# Editing a nanobody against a YwqK family antitoxin

The starting design is a 122-residue nanobody (VHH), and how it sits on its target is an open question, because it has no reliably predicted pose. The target is a YwqK family antitoxin from a Planctomycetota toxin-antitoxin system, possibly just one domain of the protein. All structures and binding changes here are computed, not measured.

Target sequence: MDAKWLDRDRIDTEIRTVDFSTLIYDHDFGIYCCHGEPFTGVSCGRHADGKLQSIVHHAEGQITGVSVAWYPNGQIKHYSEMHSDTLHGLHMEWANDGTKSTEQRYRRGELLTA

Starting design: QVQLQESGGGLVQAGGSLRLSCAVSGSILDLYDVGWYRQAPGKQREFVASITSAGITTYRDSVKGRFTISRDNAKNTVYLQMNSLKPEDTAVYYCNARPVPGVLPRDMGGYWGQGTQVTVSS

The two are predicted to dock like this:
Amino acid sequence: MDAKWLDRDRIDTEIRTVDFSTLIYDHDFGIYCCHGEPFTGVSCGRHADGKLQSIVHHAEGQITGVSVAWYPNGQIKHYSEMHSDTLHGLHMEWANDGTKSTEQRYRRGELLTA
Amino acid sequence: QVQLQESGGGLVQAGGSLRLSCAVSGSILDLYDVGWYRQAPGKQREFVASITSAGITTYRDSVKGRFTISRDNAKNTVYLQMNSLKPEDTAVYYCNARPVPGVLPRDMGGYWGQGTQVTVSS
């Protein structure tokens, strides 16, 4: 995992996003759209204080790339690598005190075991 | 573990009404967009209605004006009120909950219930 994802304020400064609530889910095709087109880009959610709650990467309306969330205190909550709406790569979870609780790898949605 | 349980299906005459419920356990409903889907024998599953965590509703054209989706966050339940039922509404109805940003994205396709049968007789 790239260490930049631990720094929520840096991510908010460096990555241009659209608010996730502005995306429209097309239930027939199972994709997120912006202005009637499949969305490619980064969406975000925000806590009540305006700080990033999450970011989600999209490609052609599907969740593909990095998905990250942070607790209200700024501690990273989860990190997931996604391809076509499915876990593909690293998945990590933390408690709000910074204790890592989960580190797993997925391939096409299936948990890889040692 | 998030689990969905549908209820409220049954047999009803054309023109009648049913109210389906989708109860969510293992998490709070506020974190999810919820949709109702249906599948008749030999057909593909189709979208019926959805409600976002913010309360924004969307309906399949063929049910607009007859069906109403609602959410009760205090009861952790989403409802589908189905009025003026027609034989073509006969199907197994499923609810699906997709997490909003900030929820653990273990399954971005979301969670599905086991379904409830709705049968509309002429």

Numbering runs sequentially along each chain and follows no antibody scheme. Each design is built on and compared with the reference, meaning the best design so far.

## Design 1: R98S and P101T

Where R98S and P101T are made, predicted affinity slips. Both lie in the binder's CDR3 loop, which gives up a positive charge and a rigid proline for small hydroxyl side chains. Neither version docks convincingly, so contacts cannot explain the drop. The start remains the reference.

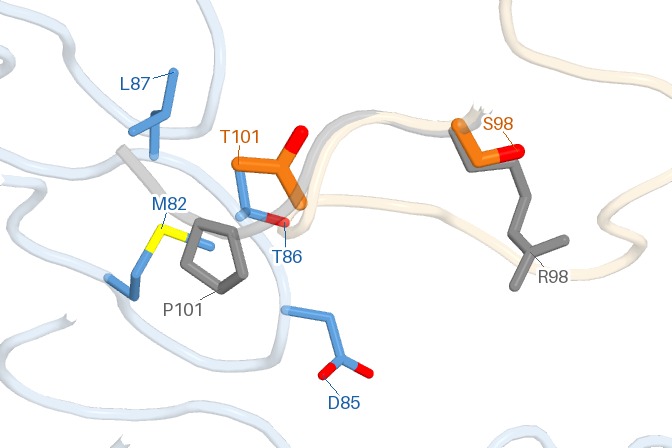
P101T and R98S near target Met82, Asp85 and Leu87, with the old binder laid onto the new pose, old side chains gray, new ones orange and target residues blue. Here and below, any dashes link polar atoms that lie close in one sampled model; the description keeps to bonds found in a majority of the models.

## Design 2: S50T, R98S, G102Y and L104V

The predicted verdict on S50T, R98S, G102Y and L104V is a loss. Thr50 adds a methyl group in CDR2, while in CDR3 a flexible glycine becomes a bulky aromatic and two other side chains shorten. The pose stays uncertain, and all four edits are dropped.

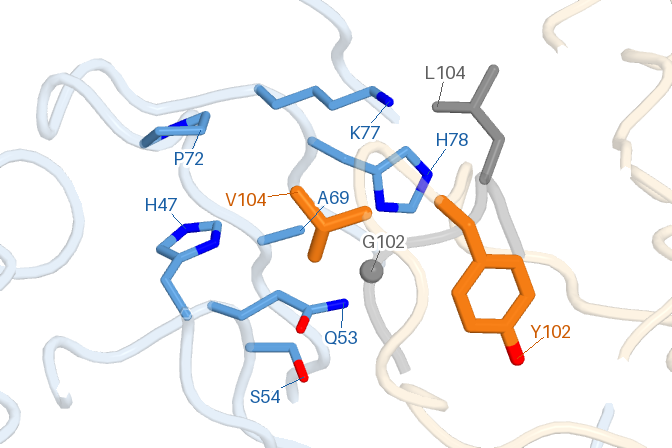
G102Y and L104V with target Gln53, Ser54, Lys77 and His78.

## Design 3: V100I, R106E, M108Q and G109A

Taken together, V100I, R106E, M108Q and G109A seem to hurt predicted binding. The biggest chemical change in this CDR3 set is the charge reversal at 106, but with no trustworthy pose I can't single it out. The reference stands.

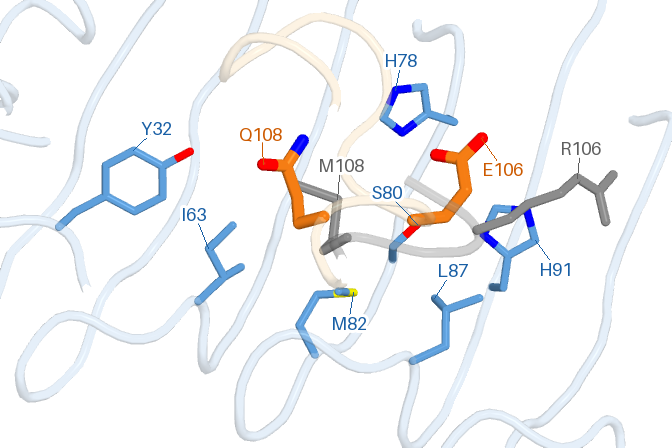
R106E and M108Q with target Tyr32, His78, Met82 and Leu87.

## Design 4: R98P

For R98P, the model gives impaired binding. Proline removes a charge and a backbone NH near the base of CDR3, and either could matter. There are no dependable contacts to check, and Arg98 stays.

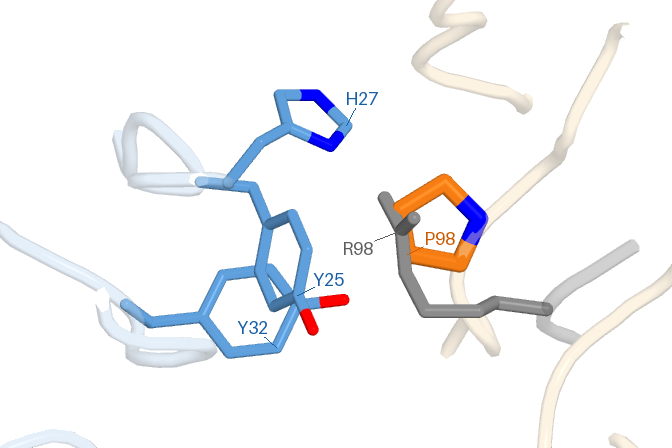
R98P with target Tyr25, His27 and Tyr32.

## Design 5: S50D, P101D, G102S and P105Y

If the binder acquires S50D, P101D, G102S and P105Y, the complex is expected to be less stable. The set adds two negative charges and replaces two prolines and a glycine, which probably changes the shapes CDR3 prefers. No clear binding mode emerges, and nothing is kept.

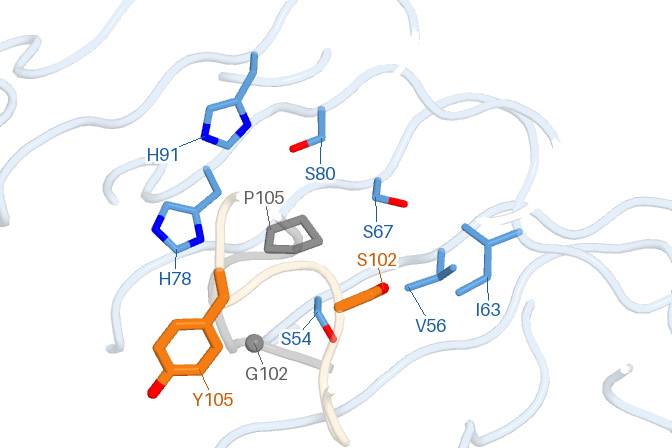
P105Y and G102S with target Ser54, Val56, His78 and Ser80.

## Design 6: S50N, R98E, P105L and R106Q

Predicted engagement of the target wanes with S50N, R98E, P105L and R106Q. CDR3 loses both its arginines and a proline, and CDR2 gains an amide. The binder's placement is still unresolved, so the cause is too, and the reference is unchanged.

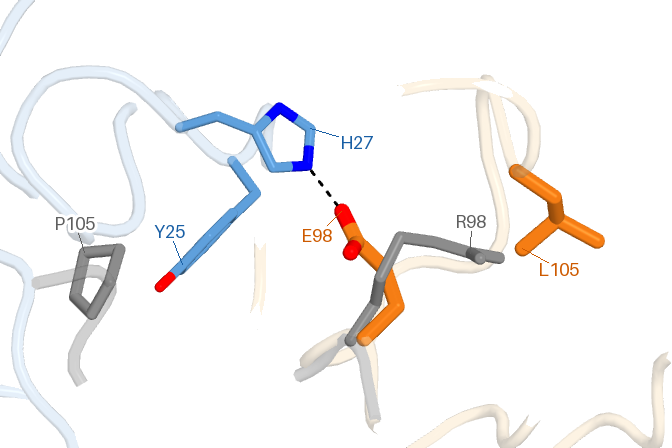
P105L and R98E with target Tyr25 and His27, the old binder laid onto the new pose.

## Design 7: P101L, V103N, L104A and P105Q

With P101L, V103N, L104A and P105Q, modelled affinity falls. The middle of CDR3 becomes more polar and, without these prolines, probably floppier. Again there is no settled interface to interpret, and the edits are discarded.

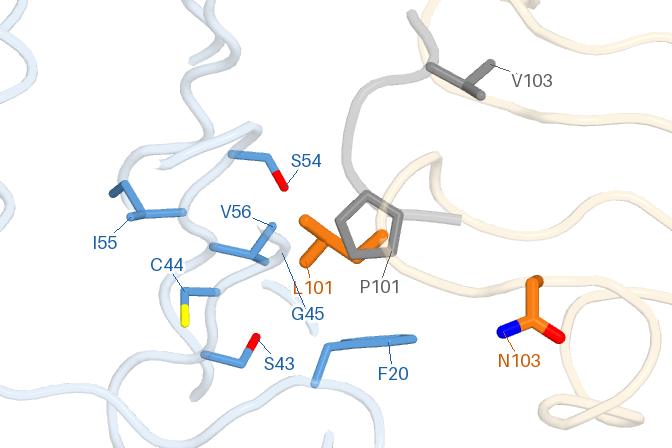
P101L and V103N with target Phe20, Ser54 and Val56.

## Design 8: V103A

V103A comes out as a predicted gain. The binder now takes a defined pose, in which the backbone of Ala103 hydrogen-bonds to His78 on a target strand. Valine branches right beside the main chain, so my inference is that trimming it lets the loop lie close enough to make that bond. This design becomes the reference.

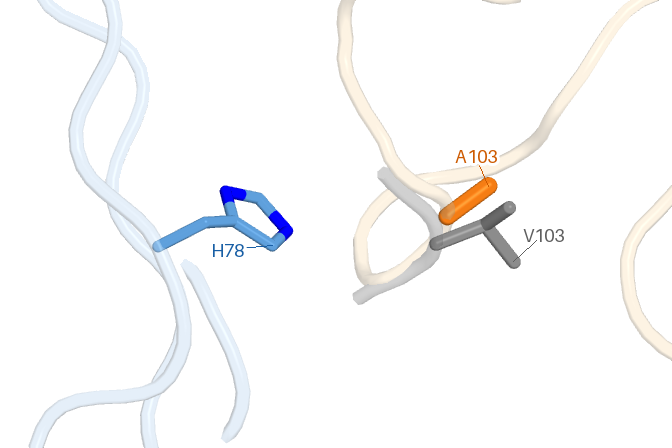
V103A with target His78.

## Design 9: R106S

R106S appears to hurt binding in the prediction. In the reference, binder Arg106 forms a salt bridge with target Glu93. Serine is short and uncharged, so it cannot do that job, and the pose becomes unreliable. The bridge plausibly helps anchor this version of the loop, and Arg106 is retained.

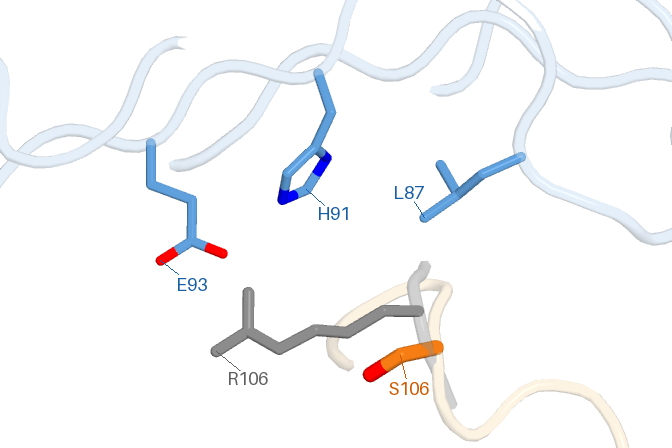
R106S with target Leu87, His91 and Glu93.

## Design 10: P105H

The model returns essentially unaltered binding for P105H. Binder Pro105 rests against target His78 and Ser80, whereas the histidine finds no lasting partner and the pose shifts. Binder Ala103 loses its bond to target His78, and binder Leu104 leaves target Glu93.

In exchange, binder Val100 meets target Phe20, and binder Pro101 meets target Tyr32 and His58. The trade seems to cancel out, so a neutral result can hide a rearranged interface. The reference keeps Pro105.

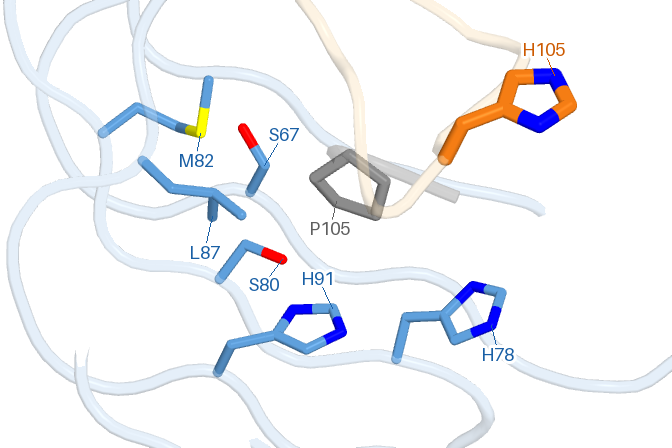
P105H with target His78, Ser80 and Met82.

## Design 11: R98Y and L104Y

Given R98Y and L104Y, the complex should be far less stable, according to the prediction. Binder Arg98 lies against target Tyr25, and binder Leu104 against target His78 and Glu93. With tyrosines there, the defined pose disappears. Broad, stiff rings may not fit these spots, though the pair doesn't reveal which is responsible. Both are dropped.

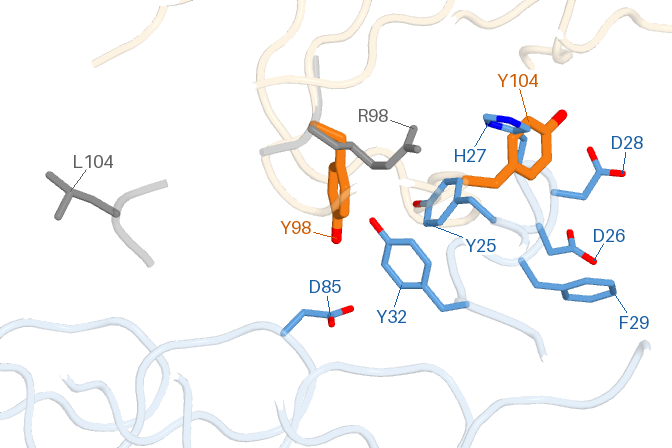
R98Y and L104Y with target Tyr25, His27 and Asp85, the variant laid onto the earlier design's pose.

## Design 12: P99L, P101K, G102V and R106K

Computed engagement drops sharply for P99L, P101K, G102V and R106K. In the reference, Pro99 has no regular partner, Pro101 sits on target Phe20, Gly102 grazes target Ser54, Ala69, Lys77 and His78, and Arg106 pairs with target Glu93.

The variant has no credible pose. A charge beside a phenyl ring, or a branched valine where the loop skims the surface, could each be costly, but neither is isolated. The reference holds.

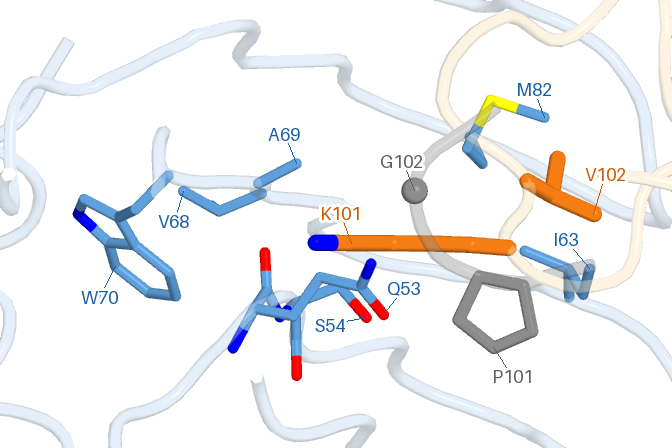
G102V and P101K with target Gln53, Ser54 and Ala69, the variant laid onto the earlier design's pose.

## Design 13: V100A, L104P, D107S and M108R

When V100A, L104P, D107S and M108R go in, predicted affinity climbs. Binder position 100 makes no consistent contact either way. Pro104 keeps leucine's contact with target His78 but not with Glu93. Ser107 settles against target Tyr106 and Gly109, where the aspartate had no partner, and binder Pro105 picks up target Leu87. Binder Arg108 gives up methionine's packing on target Ile63 and Met82 and only brushes Asp85.

Proline may stiffen the loop in a useful shape, and a small neutral serine may approach the target more easily than aspartate. The credit belongs to the set, and all four edits enter the new reference.

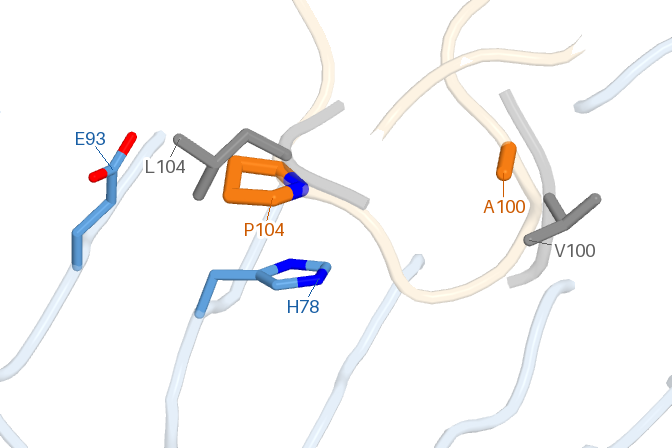
L104P and V100A with target His78 and Glu93.

## Design 14: A103V and P104L

The computed verdict on A103V and P104L is a heavy loss. These restore the starting residues where binder Ala103 hydrogen-bonds to target His78 and Pro104 presses against it, and the pose is no longer dependable. That fits design 8 and suggests this stretch needs compact residues, although proline's own share is not separated. Ala103 and Pro104 stay.

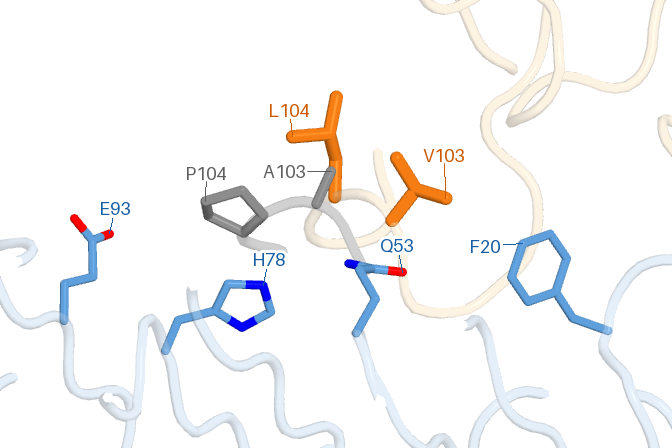
A103V and P104L with target Phe20, Gln53, His78 and Glu93.

## Design 15: G102Q and R106S

G102Q with R106S seems to help predicted binding a great deal. Binder Gly102 has a backbone hydrogen bond to target His78. Gln102 bonds through its backbone to Lys77 instead and lays its side chain against target Gln53. Binder Pro101 now bonds to His78 and packs against target Val56. Further along, binder Ser107 makes a main-chain hydrogen bond with target Leu87, which Pro105 no longer contacts.

R106S was costly in design 9, where it removed a salt bridge. In this reference, Arg106 only skims target Leu87, and serine likewise skims Met82 and Leu87, so there is probably little left to lose. The edits are not tested separately on this background, and both join the new reference.

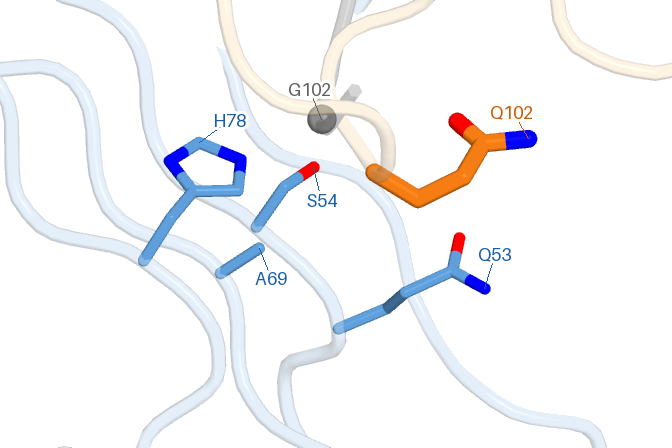
G102Q with target Gln53, Ser54, Ala69 and His78.

## Design 16: P104R and P105F

For P104R and P105F, the model reports severely impaired binding. Binder Pro104 lies on target His78 and Glu93, and Pro105 on target Ser80 and Met82. Arginine might look like a partner for Glu93, yet the variant has no convincing pose. Two large residues in place of two compact rings probably spoil the fit or the loop's shape. The prolines remain.

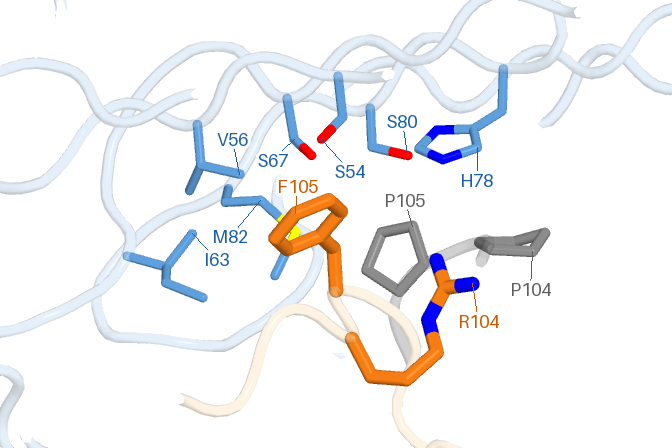
P105F and P104R with target Val56, His78, Ser80 and Met82.

## Design 17: R98P

Assuming the binder takes R98P on this background, the modelled complex is much less stable. Proline still touches target Tyr25, as arginine does. Binder Pro99 even gains contact with target Ile63, and binder Ser107 a hydrogen bond to the backbone of target Gly109.

The contacts therefore don't explain the loss. As in design 4, I suspect the missing charge or a strained backbone at the base of the loop. Arg98 is kept.

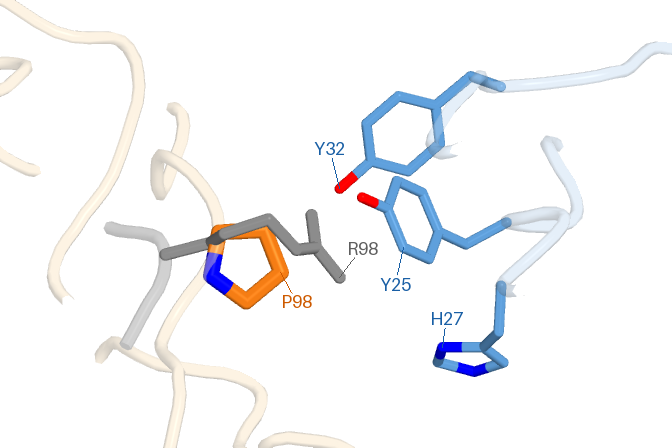
R98P with target Tyr25, His27 and Tyr32.

## Design 18: R98K

Predicted engagement persists about unchanged with R98K. Lysine lies against target Tyr25 just as arginine does. Both offer a long, flexible chain with a positive tip, which suits an aromatic face, so the guanidinium group itself seems dispensable. With no gain, the reference keeps Arg98.

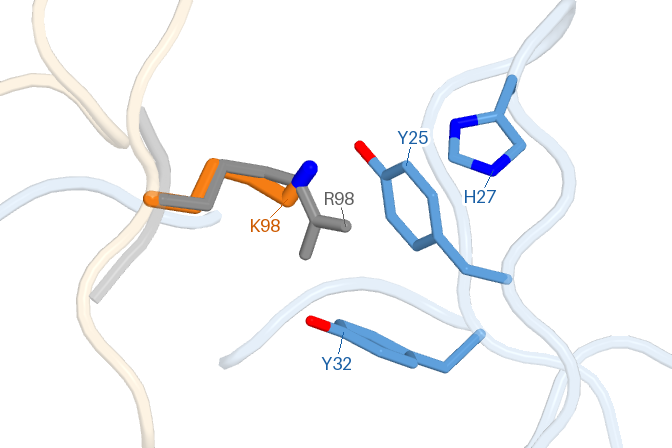
R98K with target Tyr25, His27 and Tyr32.

## Design 19: Q102N

Where Q102N is made, computed affinity is roughly preserved. Asparagine is one carbon shorter, but it keeps both the packing against target Gln53 and the backbone bond to target Lys77. Either amide appears to reach far enough, and Gln102 stays in the reference.

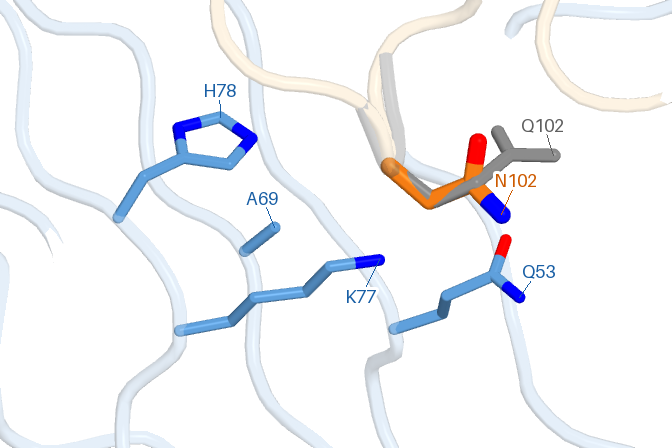
Q102N with target Gln53, Ala69, Lys77 and His78.

## The resulting design

The best design overall is design 15, carrying V100A, G102Q, V103A, L104P, R106S, D107S and M108R. It has a confidently modelled interface and is predicted to bind far better than the start.

Final sequence: QVQLQESGGGLVQAGGSLRLSCAVSGSILDLYDVGWYRQAPGKQREFVASITSAGITTYRDSVKGRFTISRDNAKNTVYLQMNSLKPEDTAVYYCNARPAPQAPPSSRGGYWGQGTQVTVSS

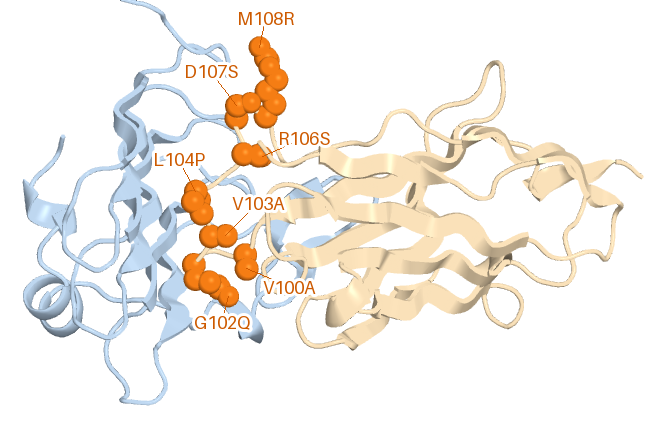
The whole final complex, with the target pale blue, the binder pale orange and side chains that differ from the start as orange spheres.

## What this target wants from a binder

The predictions favor a CDR3 that lies close against the target strand carrying Lys77 and His78, bonding to it through the binder's backbone at 101, 102 and 103. Alanine is preferred to valine at 103, the only gain traced to a single edit. At 102, glutamine and asparagine do about equally well against target Gln53.

Compact prolines supply the surrounding packing: binder Pro101 on target Phe20 and Val56, Pro104 on His78 and Glu93, and Pro105 on Ser80 and Met82. Their individual value is less certain, and histidine at 105 is tolerated in an earlier design, with a shifted pose. Binder position 98 favors a long, positive side chain, arginine or lysine, against target Tyr25.

The far end of CDR3 meets the target's loops. Binder Ser107 pairs main chain to main chain with target Leu87 and packs against target Tyr106 and Gly109. Binder Arg108 forms a salt bridge with target Glu110, hydrogen-bonds to the backbone of the target's own Arg108 and touches target Gly109. Binder Gly109 makes a main-chain bond with target Asp85. This suggests small residues flanking a positive one. Outside CDR3, the binder's framework Phe47 packs against target His27, and its CDR2 Ser50 hydrogen-bonds to the same histidine.

The predictions argue against proline at 98, valine at 103, and combinations that put large side chains at 104 and 105 or strip out several prolines at once. Position 106 depends on context: arginine is favored while it reaches target Glu93, and serine is acceptable in the later loop, where that bridge is already gone.